# Antibody Fv variants against bacterial small ribosomal subunit protein bS18

Target, bS18 (residues unprefixed): MAIKRPARRRVCYYCENKKEPDYKNYEELRQFMTDRARIKSRRQTGLCNKHQKRLALQIKRARQLALLPYVVV

Starting Fv (heavy chain H:, light chain L:, each numbered sequentially): VH: EVQLVESGGGLVQPGGSLRLSCAASGFTFYDYNMHWVRQAPGKGLEWVASIVPIIGKTSYADSVKGRFTISADTSKNTAYLQMNSLRAEDTAVYYCARHTYSGFDYWGQGTLVTVSS VL: DIQMTQSPSSLSASVGDRVTITCRASQSTLLMVAWYQQKPGKAPKLLIYSVSTLHSGVPSRFSGSRSGTDFTLTISSLQPEDFATYYCQQSYGLAATFGQGTKVEIK

In silico complex, binder last:
């Protein structure tokens, strides 16, 4: 299926799917990280401000548990 | 002083079972992820299994899925590896290792498991 | 599954030589890459984590780098205590994979 790639999504992934960011589901969080392990910006993620902040906290927890990487320089 | 001590290795016949223990001291066991890594004689390192005690999540190498079970008893600061349906290719020194964001920073000295008729 | 292809399998070098060991990951992804040193009869020791960060107490002659899916361990001036086997490791969540190892021998 061809996927259109807008610069900014109007509908937040977590709002649309009625989900919350969760470090225990770290595989799902990966889609919001760059290949150098930076957290993508809101422009890149299309998430609402609430979920962007929650995503960042959950990624931080996942990093502390060694489930996701820290930024690679 | 951080220490990890493996025990429970030995000689076992194919199809048999063993339970390995990894006794930890010098750190808050519950806060760290634990791994088992094995090394066959003259061979390289092979990751076997891991556990995250805080969330109860486990993971296994394909070579041991369905046969091995990792667990942890936080009251005893001990990780376990239950090995069932053992095969000759499971012969190795088994290390336990502590995992942080900084990699596998402490390892035990290993316990030898020999699977032979 | 992500594979780590490590090369060379062995090398001979003299004290003072620059030594380079390479691992190639089978996929370009969020890899936590570490390097370990192992001497005969001993458990491995962590040298480098997160691609390029030296573990506490590791001499500065060790360095790590990345280019795409290629990861490199460099020893800038080999010392007598550096003759050992070296392993790269990637981890992805809870799973980990080691390279096949590189034995560094004295020439």
């Amino acid at each position: 299926m061809a996927i259109k790639r807008p610069a900014r999504r109007r509908v937040c992934y977590y709002c649309e799917n009625k989900k919350e960011p969760d470090y225990k589901n770290y595989e799902e969080l990966r889609q919001f990280m760059t290949d150098r392990a930076r957290i993508k910006s809101r422009r890149q993620t299309g998430l609402c401000n609430k979920h962007q902040k929650r995503l960042a906290l959950q990624i931080k927890r996942a990093r502390q548990l060694a489930l996701l990487p820290y930024v690679v320089v | 002083e951080v220490q990890l001590v493996e025990s429970g290795g030995g000689l076992v016949q194919p199809g048999g079972s063993l339970r390995l223990s990894c006794a930890a001291s010098g750190f808050t066991f519950y806060d760290y992820n634990m791994h088992w890594v094995r090394q066959a004689p003259g061979k390289g390192l092979e990751w076997v299994a891991s556990i995250v005690p805080i969330i109860g999540k486990t993971s296994y190498a394909d070579s041991v899925k369905g046969r091995f079970t990792i667990s942890a008893d936080t009251s005893k600061n001990t990780a376990y590896l239950q090995m069932n349906s053992l095969r000759a290719e499971d012969t190795a020194v088994y290390y336990c290792a502590r995992h942080t964001y900084s990699g596998f920073d402490y390892w035990g000295q290993g316990t030898l498991v020999t699977v032979s008729s | 599954d992500i594979q780590m292809t490590q090369s060379p399998s062995s090398l001979s070098a003299s004290v003072g030589d620059r030594v380079t060991i390479t691992c190639r990951a089978s996929q370009s992804t969020l890899l936590m890459v570490a390097w370990y040193q192992q001497k005969p009869g001993k458990a491995p020791k962590l040298l480098i984590y997160s691609v390029s960060t030296l573990h506490s107490g590791v001499p500065s002659r060790f360095s790590g780098s990345r280019s795409g899916t290629d990861f490199t361990l460099t020893i800038s001036s080999l010392q007598p205590e550096d003759f050992a086997t070296y392993y790269c490791q990637q981890s992805y969540g809870l799973a980990a994979t080691f390279g096949q190892g590189t034995k560094v021998e004295i020439k």

All structures and binding effects were predicted by computation, and none was measured experimentally.

## 1. H:I55L, L:Y92G and L:L94F

This variant's predicted affinity for the target decreased relative to the starting design, which remained the baseline. H:I55 in CDR-H2 had rested against target Y23 and K24. In CDR-L3, L:Y92 had hydrogen-bonded to R30 and L:L94 had contacted L67. No reliable complex was modelled, although glycine necessarily removed the tyrosine's bonding group.

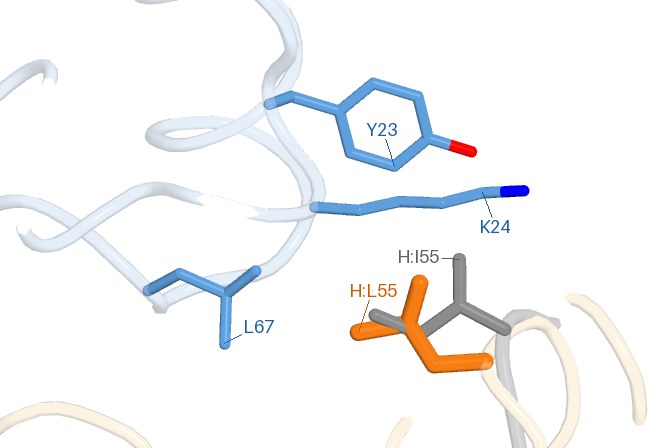
H:I55L near Y23, K24 and L67, with the old side chain gray, the new one orange and target residues blue. Only one of the repeated predictions is pictured each time, with dashes for its possible hydrogen bonds; the text goes by what most predictions agree on, which may be fewer bonds.

## 2. H:D31N and L:Y92R

Our calculations indicated that H:D31N with L:Y92R disfavored complex formation. H:D31 in CDR-H1 had no consistent target contact, whereas L:R92 introduced a positive charge where tyrosine had bonded to R30. Repulsion was conceivable, but the variant's placement was too uncertain to show it.

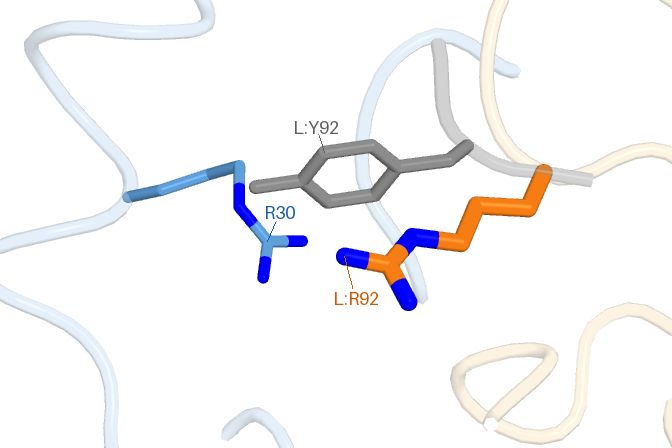
L:Y92R beside target R30.

## 3. H:I55G, H:H99V and L:G93N

With these mutations, predicted affinity fell sharply. Glycine deleted the side chain that met Y23 and K24, and valine replaced the CDR-H3 histidine lying against A66. Asparagine added bulk where L:G93 had grazed Y26, A66 and L67. No dependable structure emerged to separate these effects.

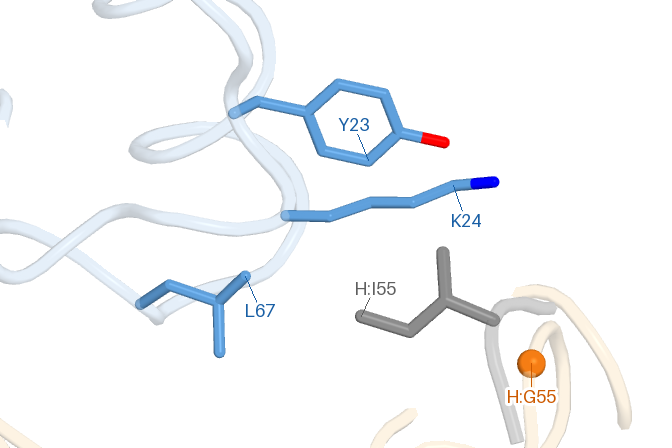
H:I55G overlaid on the baseline pose, with target Y23, K24 and L67.

## 4. L:G93R and L:L94Y

The double variant's computed affinity decreased. Both mutations enlarged CDR-L3 residues that had lain near target L67. Crowding or the loss of glycine's backbone freedom may have contributed, but the new contacts could not be established.

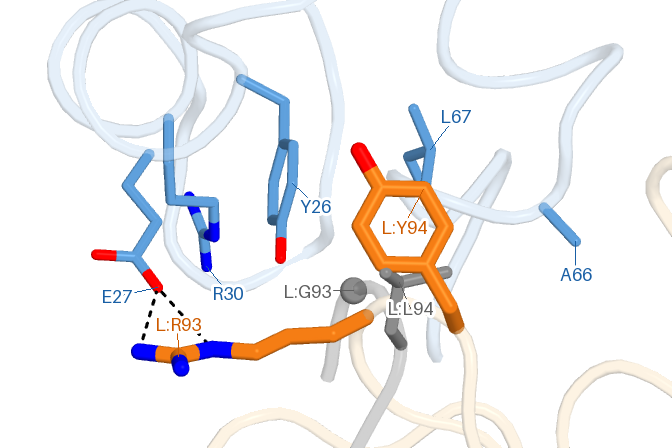
L:G93R and L:L94Y with target Y26, R30, A66 and L67.

## 5. H:H99M, L:Y92W and L:G93V

The calculations indicated that this combination disfavored binding. It replaced the histidine on A66, removed the hydroxyl available to R30 and put a branched side chain at L:93. The binding geometry was unresolved, as in the earlier variants lacking L:G93.

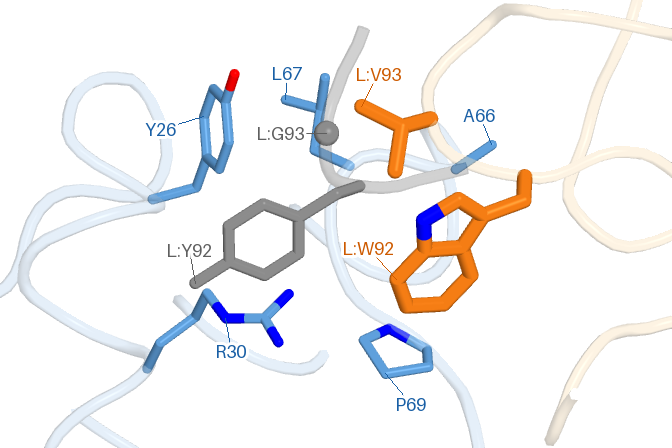
L:G93V and L:Y92W with target Y26, R30, A66 and L67.

## 6. H:N33P, H:Y101I and L:L30W

Predicted affinity held roughly steady through these mutations, and the baseline was retained. In CDR-H1, proline exchanged the hydrogen bond from H:N33 to the L65 backbone for nonpolar contact with L65. H:I101 in CDR-H3 kept the tyrosine's contact with Y70 and added Q64. In CDR-L1, L:W30 retained R30, M33 and P69 but lost D35 and A37, while L:L31 reached V72. Gains and losses may have balanced.

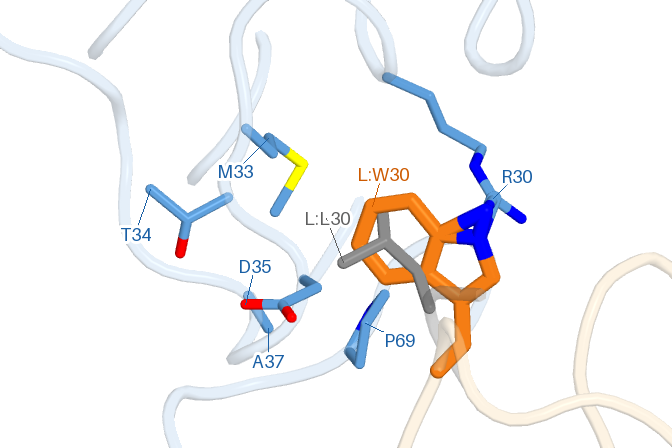
L:L30W with target R30, M33, D35, A37 and P69.

## 7. H:N33R, H:Y101L and L:L94Y

This variant's modelled affinity was approximately maintained, and it was not adopted. H:R33 bonded to the backbone of A66 instead of L65, H:L101 preserved contact with Y70, and L:Y94 touched Y26 as well as L67. The Fv shifted, bringing L:L31 against V72 but breaking the H:K57 bond to the K24 backbone and the L:L30 contact with A37. Tyrosine at L:94 was therefore tolerable in this setting.

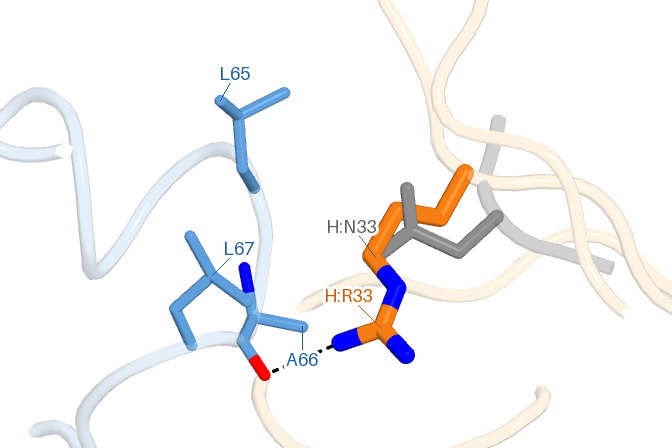
H:N33R beside target L65, A66 and L67.

## 8. H:K57E and L:M32V

Our calculations indicated that this pair disfavored association. H:K57 in CDR-H2 had donated a hydrogen bond to the K24 backbone, a role glutamate cannot fill. Valine shortened L:M32, which had reached L68 and P69 from CDR-L1. Either loss could have mattered, as no trustworthy arrangement was obtained.

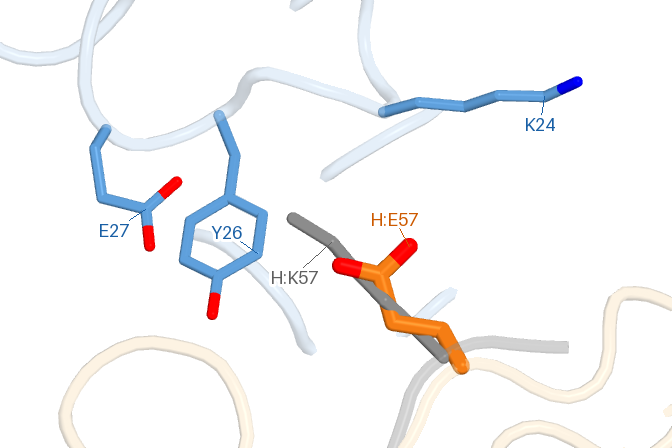
H:K57E overlaid on the baseline pose, with target K24, Y26 and E27.

## 9. H:I54L, L:G93R and L:L94N

These mutations lowered predicted affinity. H:I54 in CDR-H2 had only brushed Y23 and L65. The CDR-L3 changes again replaced the glycine and also made the nonpolar partner of L67 polar, which plausibly suited that leucine poorly. The modelled complex was too uncertain to confirm this.

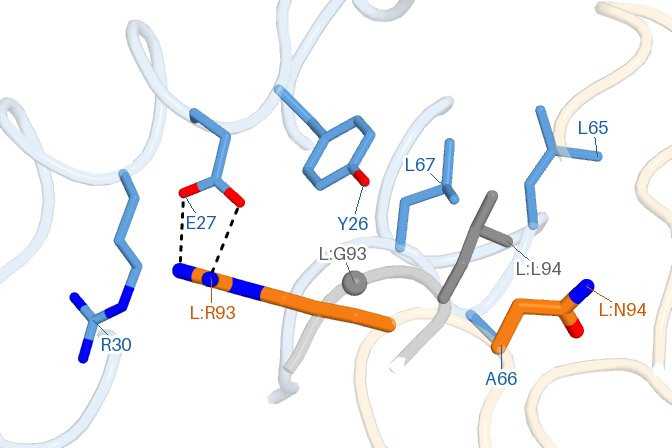
L:G93R and L:L94N with target Y26, A66 and L67.

## 10. H:T100S, L:L30S and L:S52L

The variant's computed affinity was essentially unchanged, so the baseline stood. H:S100 skimmed A66 as threonine had, and L:L52 in CDR-L2 made a faint new contact with V73. L:S30 gave up the leucine's broad packing, keeping only slight contact with P69, and L:Y92 lost its bond to R30. Neighboring L:L31 met R36 and V72, perhaps compensating.

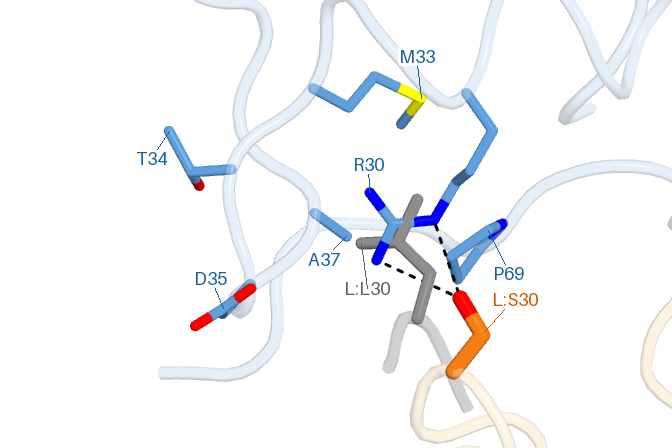
L:L30S with target R30, M33, D35, A37 and P69.

## 11. H:I55E, H:Y101V and L:Y92R

The calculations indicated that these mutations disfavored complex formation. They charged the nonpolar residue against Y23 and K24, shrank the partner of Y70 and replaced the tyrosine bonded to R30. No credible complex resulted, so nothing supported a pairing between H:E55 and K24.

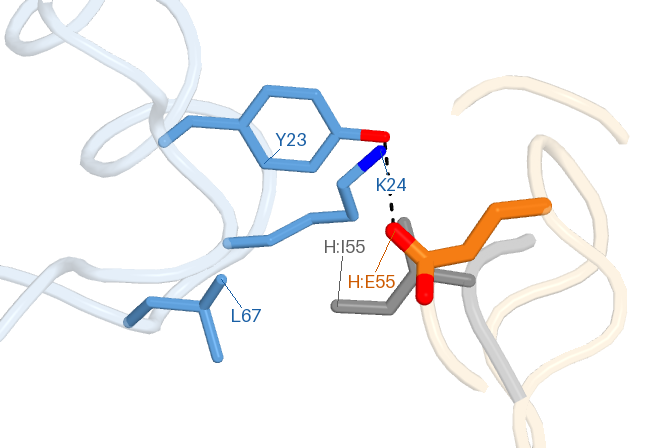
H:I55E near target Y23, K24 and L67.

## 12. H:N33Q and H:H99L

With H:N33Q and H:H99L, predicted affinity rose substantially, and this variant became the baseline. The longer H:Q33 hydrogen-bonded to the backbone of both L65 and A66, whereas asparagine had reached only L65. H:L99 contacted A66 more lightly than histidine had. Packing also developed between H:I55 and L67, L:M32 and A66, and L:L94 and Y26, although L:Y92 lost its bond to R30. Glutamine's reach offered a plausible explanation, but neither mutation was tested alone.

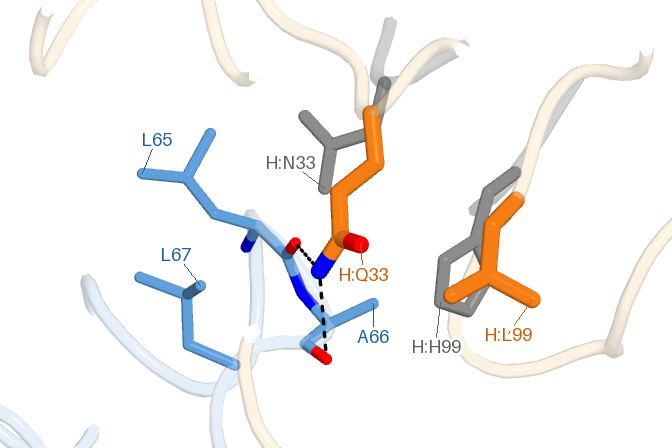
H:N33Q and H:H99L with target L65, A66 and L67.

## 13. H:Y101P, L:V51D and L:Y92R

This variant's predicted affinity increased, and all its mutations were carried forward. H:P101 lay against Q64, A66 and Y70, where tyrosine had met only Y70. H:L99 closed onto A66, while H:I55 left L67. L:51 in CDR-L2 had no persistent contact before or after. L:R92 lost the tyrosine's contact with Y26 and stayed against R30 despite their like charges. The compact proline may have seated CDR-H3 well enough to offset any repulsion.

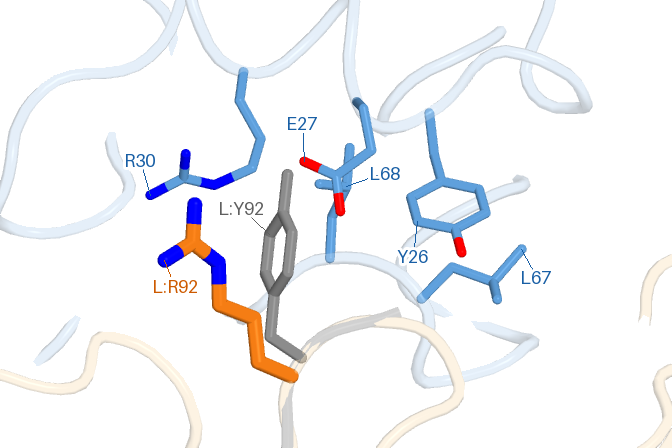
L:Y92R with target Y26, E27 and R30.

## 14. H:V52W, L:R92D and L:L94I

Our calculations indicated that this combination strongly disfavored binding. Tryptophan greatly enlarged H:V52, a CDR-H2 residue just touching L67, and isoleucine reshaped the side chain against Y26 and L67. Aspartate offered R30 a complementary charge, yet no reliable complex formed. Crowding at H:52 was one possible cause.

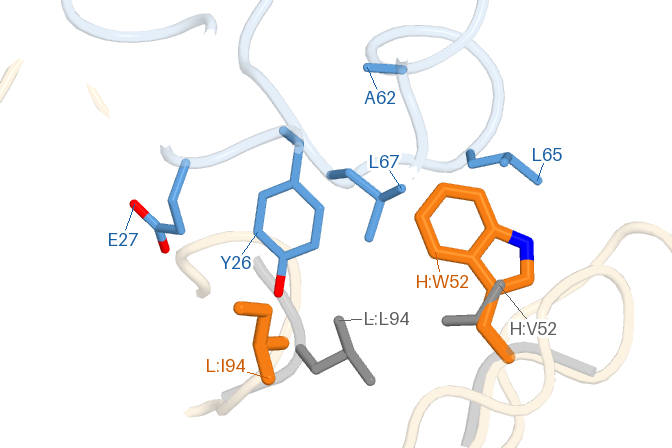
H:V52W and L:L94I overlaid on the baseline pose, with target Y26, L65 and L67.

## 15. H:L99I, H:P101K and L:L30A

These mutations caused a large fall in computed affinity. H:I99 kept only marginal contact with A66, and H:K101 lost Q64 and merely grazed A66 and Y70. L:A30 traded P69 for R36, A37 and a main-chain hydrogen bond with D35, while L:M32 gained Y70. These light-chain gains apparently could not make up for a looser CDR-H3.

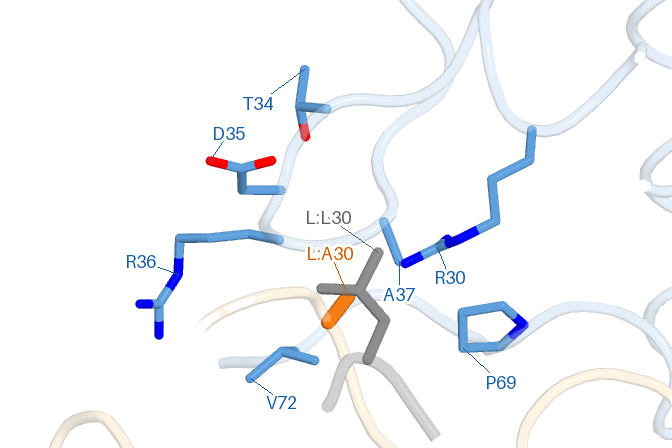
L:L30A with target D35, R36, A37 and P69.

## 16. H:I55D, H:P101V and L:M32F

The variant's predicted affinity decreased markedly. Aspartate replaced the nonpolar surface facing Y23 and K24, and valine displaced the proline against Q64, A66 and Y70. Phenylalanine added bulk at L:32, which lacked a stable contact in this baseline. The variant could not be placed reliably, leaving individual contributions unknown.

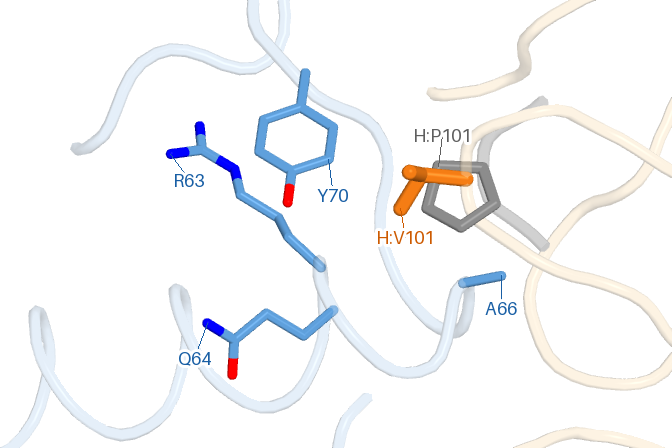
H:P101V with target Q64, A66 and Y70.

## 17. H:D31N, H:Q33N and L:L31I

The calculations indicated that these mutations strongly disfavored association. Restoring H:N33 preserved the bond to the L65 backbone but lost that to A66. H:31 still only brushed L65, L:31 remained without a regular partner, and L:L30 gained M33. The accompanying mutations altered little at the interface, which pointed to glutamine's extra reach as important.

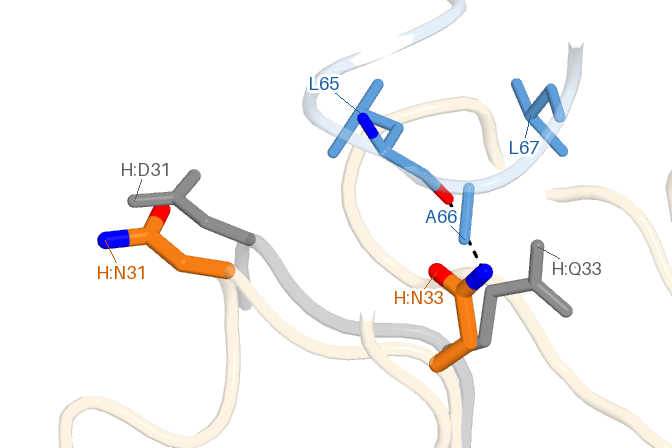
H:Q33N and H:D31N with target L65, A66 and L67.

## 18. H:D31N, H:I54E and L:T29S

With these mutations, predicted affinity rose, and the variant became the baseline. H:E54 kept the isoleucine's contact with L65 while also lying against Y23 and hydrogen-bonding to it. L:S29 in CDR-L1 bonded to D35, where threonine had made no lasting contact. H:V52 met L65, and H:K57 formed a salt bridge with E27. Because H:N31 still only skimmed L65, the new polar pairings seemed the likelier source of the gain.

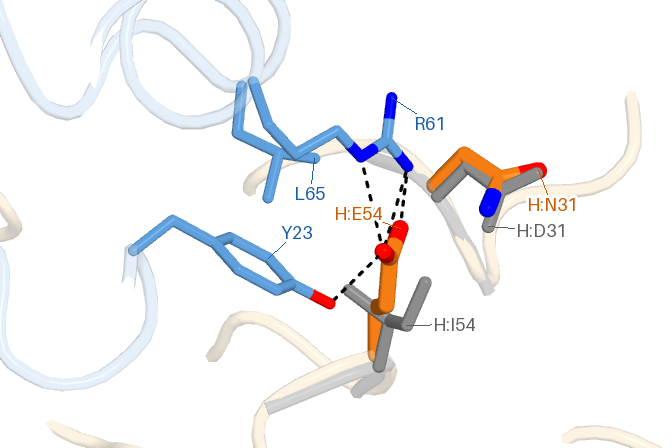
H:I54E and H:D31N with target Y23, R61 and L65.

## Final design and target preferences

Variant 18 was the best overall, with a confidently modelled interface and far stronger predicted binding than the starting design. It carried H:D31N, H:N33Q, H:I54E, H:H99L, H:Y101P, L:T29S, L:V51D and L:Y92R.

Final sequence: VH: EVQLVESGGGLVQPGGSLRLSCAASGFTFYNYQMHWVRQAPGKGLEWVASIVPEIGKTSYADSVKGRFTISADTSKNTAYLQMNSLRAEDTAVYYCARLTPSGFDYWGQGTLVTVSS VL: DIQMTQSPSSLSASVGDRVTITCRASQSSLLMVAWYQQKPGKAPKLLIYSDSTLHSGVPSRFSGSRSGTDFTLTISSLQPEDFATYYCQQSRGLAATFGQGTKVEIK

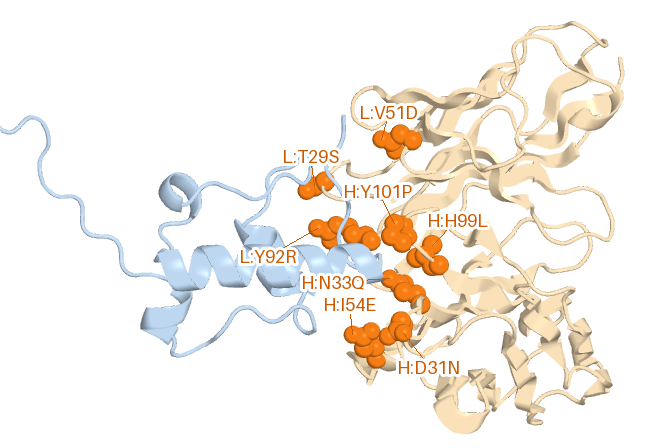
The final complex, with the target pale blue, the Fv pale orange and side chains differing from the start as orange spheres.

The predictions favored a binder that engaged both the backbone and the side chains of target Q64–Y70, although mutations were always assessed in groups. The best-supported feature was glutamine at H:33, long enough to bond to the backbone of L65 and A66. Nonpolar residues surrounded it: H:V52 on L65, H:L99 on A66, H:P101 on Q64 and Y70, L:L30 on P69, L:M32 on A66 and P69, and L:L94 on Y26 and L67. L:G93 formed a main-chain bond with L67, and H:I55 covered Y23, K24 and L67.

Around this core, the models favored complementary polar groups: an acceptor at H:54 for Y23, lysine at H:57 for E27 and the K24 backbone, and a small hydroxyl at L:29 for D35. L:R92 was tolerated beside R30, with no evidence that it helped.

The predictions argued against replacing L:G93 or H:I55, since every such variant fared worse. Shortening H:Q33, putting valine or lysine at H:101, reversing the charge at H:57 and placing tryptophan at H:52 also accompanied weaker predicted binding.